A nanobody against a Roseburia response regulator

The site on this Roseburia response regulator poses a problem of mixed chemistry. Its helices and loops present aromatic and aliphatic side chains among lysines, arginines and glutamate, so a binder must cover greasy surface without stranding the charges around it.

The target sequence: MCILIYEEDRKRRTMLERTIMQYERKKEFAIKVKSFDDAQEAFLHAQQNHIEAAFISMEDRYGHGFFLAKKLKKKNPHLNLIPMSMEPRFEKELMNMHISGYLAGLCTKGKILEELENLRY

The starting nanobody: QVKLQQSGGGLVQPGGSLRLSCAASESIDSDYMMGWYRQAPGNQRELVATILSDGGTNYADSVKGRFTISRDNAKNTVYLQMNNLEPGDTAVYYCNLFVLAENDQFVNYWGQGTQVTVSS

Folding the sequences together gives this model.
């Protein structure tokens, strides 16, 4: 399973990575995680690799995360898209993209694990 | 290459209104996001409002209900109607165009900035 993370904040990005690594230890399959603080690099990676899930920040400074999510979902309608936002952003548009989950408010390990359990293969 | 020309702005009293305009030098045929960002002295530039090529809009919580973003496709122009202005809205406002270029690269175009000052 390949998971993409887009998050500009280094601390949140590291917590996501560590939480997914902890989750992998309890699974019978390997999980590969690739994280980015830049939407262009994330997009290029997704063009070169099959991605089963993407955790994408909606709180990046310029809203590039939303546009990235839109482009990834258009290319792969089956992508497990999990937007992340402390405050509501792009709510109406995200609902129209058939998202798989949503990390609202403070991003905790428990909330991340719940979304990982809801991924569809 | 796309150029963004901003107009509008200025000095206004609290409770007043202003309209900002951002004209693109050419039509954009691909998917894009266009919008307004603002920067107060000593702060980072922050998102104010965006409009997608399909018409979807998004607003920062601090401006919801007071600001309206709209688009005139015939003029390649995006507008920000700012009502009930507050001193906290004082900033330089920047227009942005974010688009996926033909070479599959994301490209940002920025306007020159316009000052909005809400006197206390």
């Amino acid at each position: 399973m390949c998971i993409l993370i887009y998050e500009e904040d280094r601390k949140r990005r590291t917590m996501l990575e560590r939480t997914i690594m902890q989750y992998e230890r309890k699974k019978e399959f390997a999980i590969k995680v690739k994280s980015f603080d830049d939407a262009q690099e994330a997009f290029l990676h997704a063009q070169q690799n099959h991605i089963e899930a993407a955790f994408i920040s909606m709180e990046d400074r310029y809203g590039h995360g939303f546009f990235l999510a839109k482009k990834l979902k258009k290319k792969n309608p089956h992508l497990n898209l999990i937007p992340m936002s402390m405050e509501p952003r792009f709510e109406k548009e995200l609902m129209n993209m058939h998202i798989s989950g949503y990390l609202a408010g403070l991003c905790t390990k428990g909330k991340i694990l719940e979304e990982l359990e809801n991924l569809r293969y | 290459q796309v150029k963004l020309q901003q107009s509008g702005g200025g000095l206004v009293q609290p409770g007043g209104s202003l309209r900002l305009s951002c004209a693109a030098s050419e039509s954009i045929d691909s998917d894009y996001m266009m919008g307004w960002y603002r920067q107060a002295p000593g702060n980072q530039r922050e998102l104010v409002a965006t409009i997608l090529s399909d018409g979807g809009t998004n607003y920062a919580d601090s401006v919801k209900g007071r600001f309206t973003i709209s688009r005139d496709n015939a003029k390649n122009t995006v507008y920000l109607q700012m009502n009930n202005l507050e001193p906290g809205d004082t900033a330089v406002y920047y227009c942005n165009l974010f688009v996926l270029a033909e070479n599959d690269q994301f490209v940002n175009y920025w306007g020159q900035g316009t000052q909005v000052t809400v006197s206390s």

Numbering runs sequentially along each chain and follows no antibody scheme. All structures and outcomes here are model predictions, untested by experiment. Every swap is in the binder, and each mutant is made from and compared with the incumbent, the best design so far.

At the start, the binder's CDR3 lies across target Phe43, His64 and Phe67, its CDR2 meets Phe66, Phe90 and Glu93, and its framework rests against Tyr62. Binder Asp31 and Asp54 pair with target Lys71 and Lys70, respectively.

With L52F and F98I, the complex is likely looser than with the incumbent. In CDR2, the new Phe52 keeps target Phe66 and reaches Phe90 and Glu93. In CDR3, Ile98 still meets target His64 and Phe67, but without a ring to lay against theirs. Binder Phe106 also trades target Phe43 for His64. The wider reach at 52 does not produce a better design, though the pair cannot show which swap is responsible.

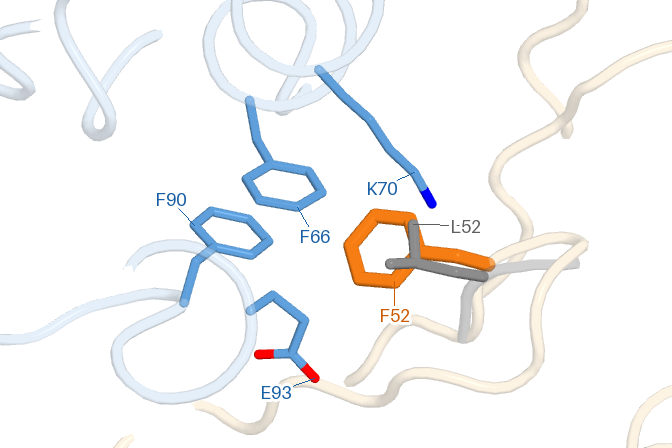
L52F beside target Phe66, Lys70, Phe90 and Glu93, with the old side chain gray, the new one orange and target residues blue. Each close-up shows one of several predicted models, with close polar atoms joined by dashes; the text goes by what most predictions agree on, which may be fewer bonds.

For Y32L with V99R, the predicted call is no real difference. These CDR1 and CDR3 positions only graze target Phe67, before and after, which may explain why even a new charge is tolerated. Binder Asp31 leaves Phe67 and gains a salt bridge to target Lys70. The incumbent stays.

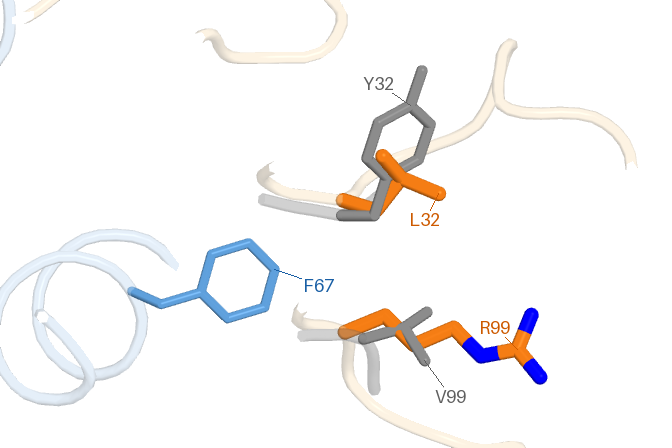
Y32L and V99R near target Phe67.

The mutant carrying F98T and N108H shows reduced predicted binding. The small, polar Thr98 keeps target Phe67 but loses His64. In CDR3, His108 retains the asparagine's hydrogen bond to His64 and also leans against it, while binder Phe106 loses target Phe43 and Leu68. Thinner hydrophobic cover is a plausible cause, and neither swap is kept.

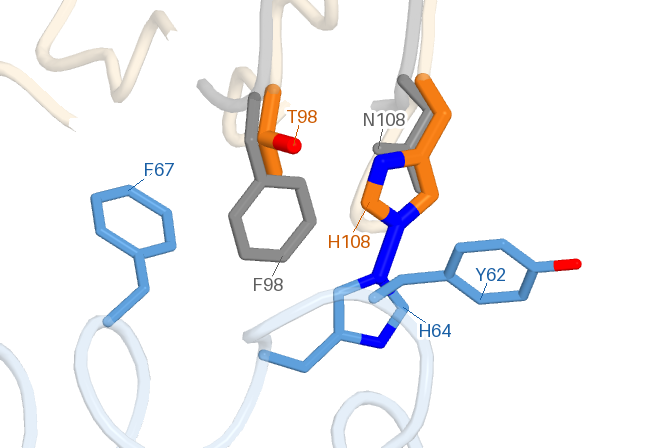
F98T and N108H with target Tyr62, His64 and Phe67.

Together, G56Y and D104F are expected to make the nanobody bind worse. Tyr56 in CDR2 meets target Arg89, Phe90 and Glu93, where glycine hardly reached Glu93. Phe104 in CDR3 replaces an aspartate that touched target Phe43 and hydrogen-bonded to Gln47, and settles into the patch around Phe43, Phe67 and Leu68. The binder shifts, however, losing its hydrogen bond from Tyr37 to the target Tyr62 backbone and its salt bridge from Asp31 to Lys71. The new rings seem to gain their contacts at the expense of existing ones.

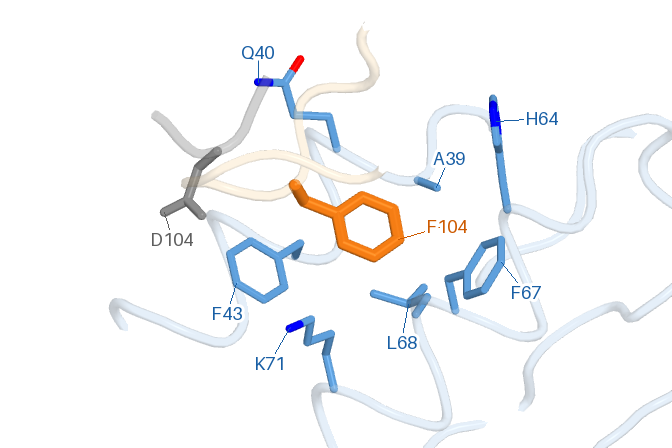
D104F among target Gln40, Phe43, Phe67, Leu68 and Lys71, with the old binder laid onto the new pose.

The complex bearing D31I and F98T is likely far looser. No reliable binding arrangement emerges, so there are no new contacts to read. Isoleucine cannot replace the salt bridge from CDR1 Asp31 to target Lys71, and threonine again removes the ring beside target His64 and Phe67. The fall is larger than with the earlier F98T mutant, which suggests that Asp31 matters, although that mutant also carried N108H.

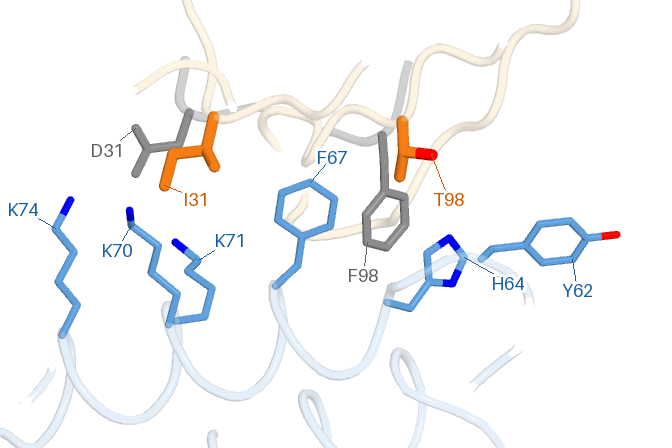
D31I and F98T with target His64, Phe67, Lys70, Lys71 and Lys74.

L52E with N58R draws a predicted call of about the same. Glu52 gives up target Phe66 for Phe67 and a salt bridge with Lys70. Also in CDR2, Arg58 stays against target Phe90, picks up Phe66, and hydrogen-bonds to the backbone of Gly63 where asparagine used that of Phe90. These look like even trades, and the incumbent stands.

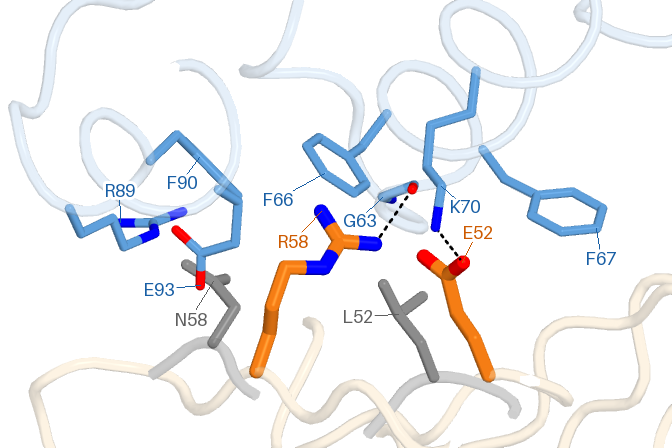
L52E and N58R with target Gly63, Phe66, Phe67, Lys70 and Phe90.

The F98R and F106M mutant shows sharply reduced predicted binding, with no dependable placement on the target. Binder Phe106 had filled the patch formed by target Ala39, Gln40, Phe43, Phe67, Leu68 and Lys71. Methionine is still greasy but lacks the flat ring, while arginine at 98 brings charge to a spot that suited an aromatic. Either could contribute.

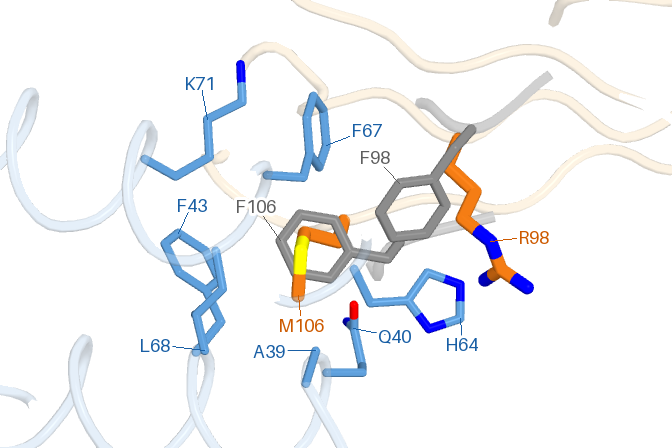
F98R and F106M with target Phe43, His64, Phe67, Leu68 and Lys71.

On its own, L52N is expected to leave binding essentially unchanged. Leucine rested against target Phe66, whereas asparagine only brushes Phe66, Lys70 and Glu93. Elsewhere, binder Asp104 gains a backbone hydrogen bond to target Gln40. The leucine contact appears dispensable, but the swap offers no advantage and is dropped.

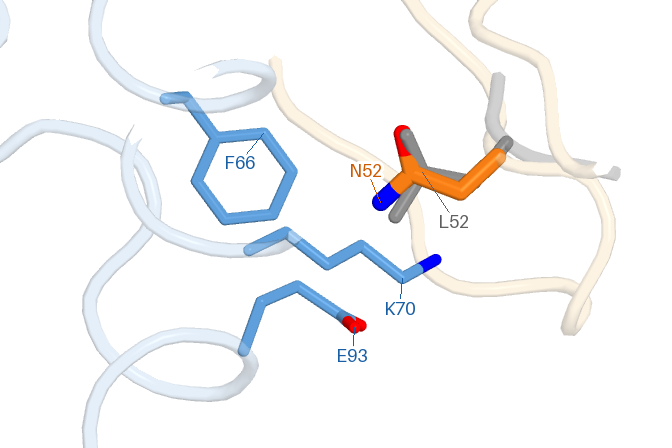
L52N near target Phe66, Lys70 and Glu93.

With G56N and F98I, the complex is likely looser. Asn56 makes firmer contact with target Glu93 than glycine did, and Ile98 touches Gly63 as well as His64 and Phe67. Binder Asp54 loses its salt bridge to target Lys70. Both F98I mutants fall behind with different partners, which points to the missing ring without isolating it.

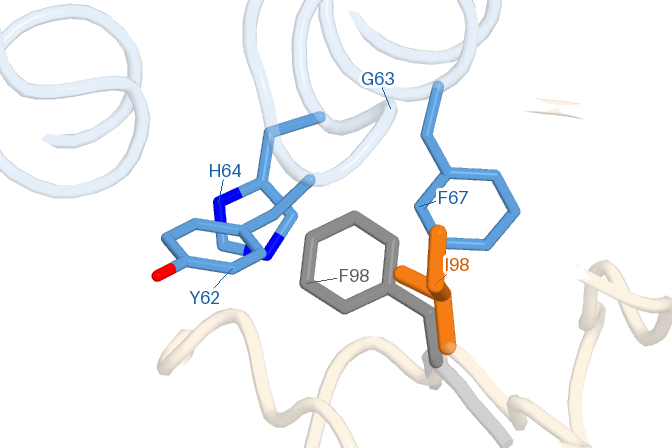
F98I with target Tyr62, Gly63, His64 and Phe67.

For F98E alone, the predicted call is far worse. The model finds no convincing way to seat the binder, and here a single swap is responsible. A carboxylate probably pays heavily for shedding water against target His64 and Phe67, while supplying none of the broad, flat contact of phenylalanine.

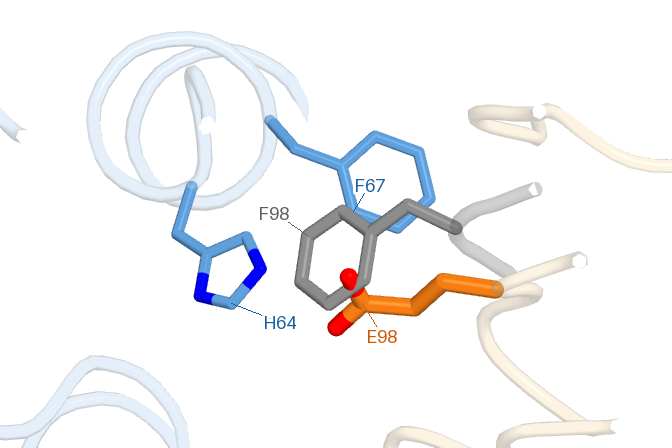
F98E beside target His64 and Phe67.

The mutant with D31R and D54E shows a large drop in predicted binding, and its position on the target is unresolved. The original aspartates paired with target Lys71 and Lys70. Arg31 would bring positive charge toward those lysines, and Glu54 keeps its charge on a longer arm. Repulsion is the more natural explanation, but neither swap is tested alone.

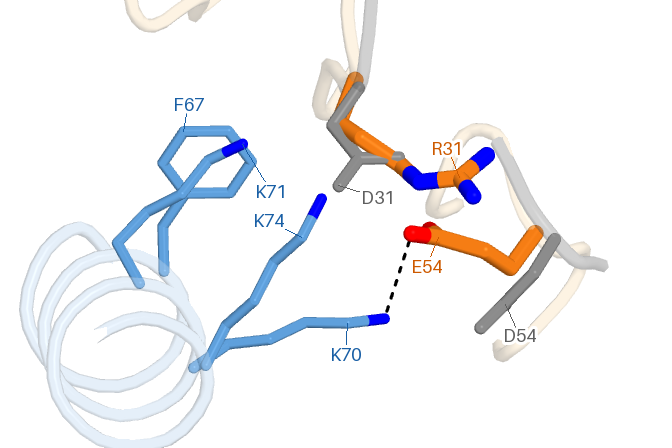
D31R and D54E with target Phe67, Lys70, Lys71 and Lys74.

F98L with F106Y is expected to make the binder bind worse. Leu98 keeps target His64 and Phe67 and adds Gly63. Tyr106 hydrogen-bonds to the target Leu68 backbone and reaches His64, but loses Phe43 and Lys71. The links from binder Asp31 to Lys71 and from binder Tyr37 to the Tyr62 backbone also break. Even conservative swaps appear to disturb the fit here.

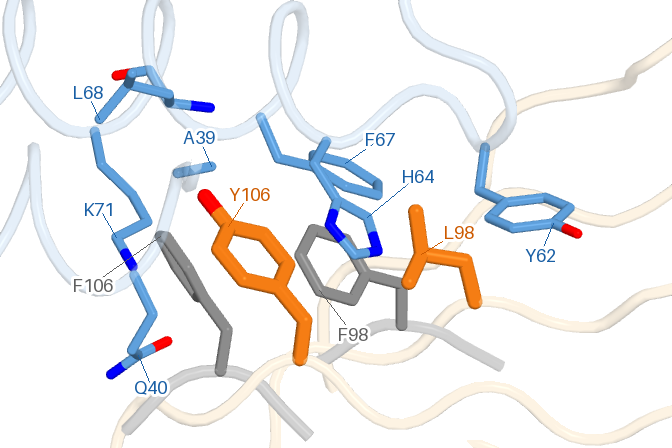
F98L and F106Y with target Gln40, His64, Phe67, Leu68 and Lys71.

The complex bearing G56I and V107L is likely tighter, and this mutant becomes the incumbent. Ile56 lies against target Glu93, while position 107 in CDR3 has no lasting target contact before or after. Binder Met33 and Leu100 both gain target Phe67. Binder Asn58 loses its hydrogen bond to the Phe90 backbone, but binder Asp61 is no longer close to the like charge of target Glu87. Tyrosine and asparagine at 56 also reached Glu93, so that contact alone does not explain the gain, and V107L may act indirectly.

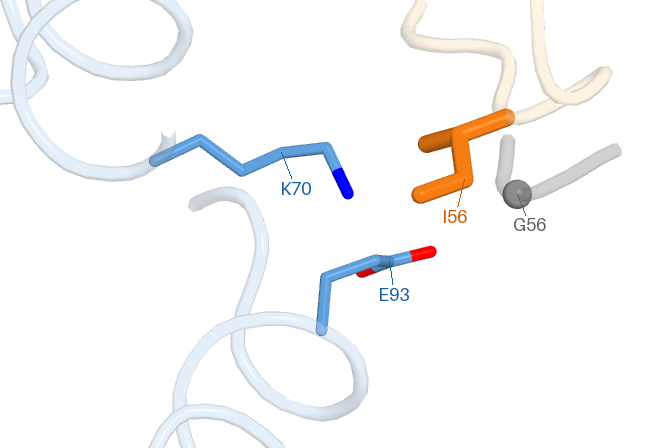
G56I near target Lys70 and Glu93.

For L100M, the predicted call is better, and the swap is carried forward. In CDR3, Met100 keeps leucine's contacts with target Phe43, Phe67 and Lys71 and extends to Leu68. The longer, unbranched side chain probably fits further into this hydrophobic patch. The gain comes even though binder Asp104 loses target Phe43 and a salt bridge to Lys75, and binder Phe106 loses Ala39.

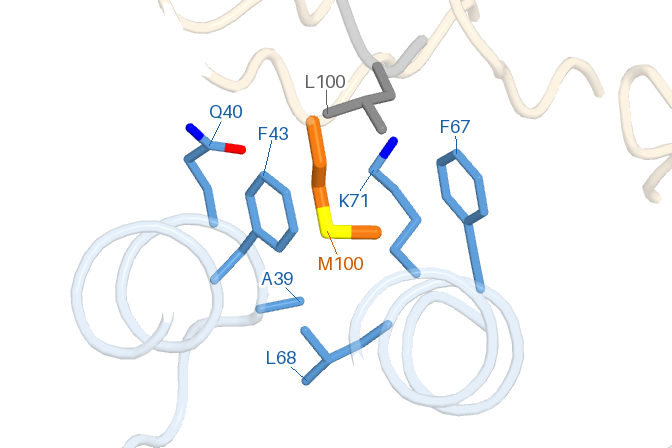
L100M among target Ala39, Gln40, Phe43, Phe67, Leu68 and Lys71.

The mutant adding E102I and N103D shows improved predicted binding and takes over as incumbent. In CDR3, Glu102 lay against target Phe43 and Gln47, whereas Ile102 only skims Phe43 and Leu44. Asp103 just reaches target Leu44, where asparagine had no stable contact, and binder Asp31 loses its salt bridge to Lys71. Moving a charge away from Phe43 may help, but the contacts do not explain the result.

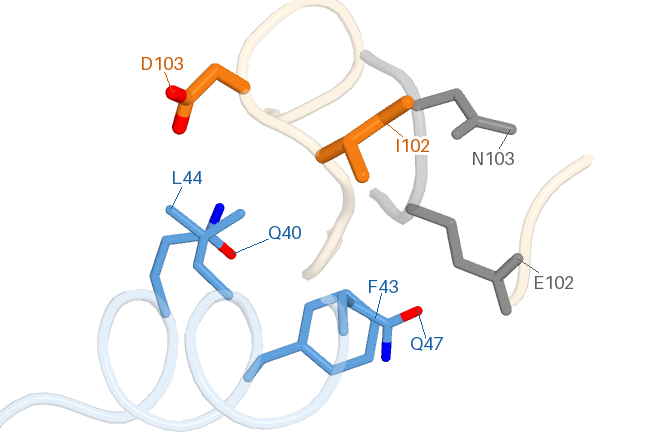
E102I and N103D near target Gln40, Phe43, Leu44 and Gln47.

The best design overall carries G56I, L100M, E102I, N103D and V107L. It is predicted to bind far better than the start, with a confidently modelled interface.

Its sequence: QVKLQQSGGGLVQPGGSLRLSCAASESIDSDYMMGWYRQAPGNQRELVATILSDGITNYADSVKGRFTISRDNAKNTVYLQMNNLEPGDTAVYYCNLFVMAIDDQFLNYWGQGTQVTVSS

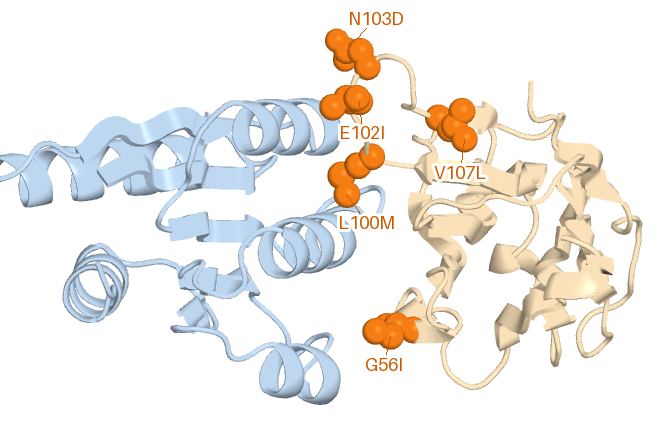
The whole final complex, with the target pale blue, the binder pale orange and side chains that differ from the start as orange spheres.

The predictions favor hydrophobic cover centered on target Phe67. Binder position 98 wants phenylalanine against His64 and Phe67: every mutant replacing it falls behind, although only glutamate is tested alone. Position 100 favors methionine over leucine. In the best design it fills the patch around target Phe43, Phe67 and Leu68 that binder Phe106 first held, leaving Phe106 against Gln40.

Around that center, the predictions favor keeping binder Asp31 and Asp54, which end up paired with target Lys74 and Lys70, and framework Tyr37 and Trp110 against target Tyr62. Isoleucine at 56 sits well by target Phe66, Lys70 and Glu93, though it shares credit with V107L. Binder position 52 tolerates polar side chains, and 32 and 99 also appear permissive. The changes to avoid are charged or smaller side chains at 98, probably loss of the acid at 31, and added bulk that wins contacts while displacing the binder.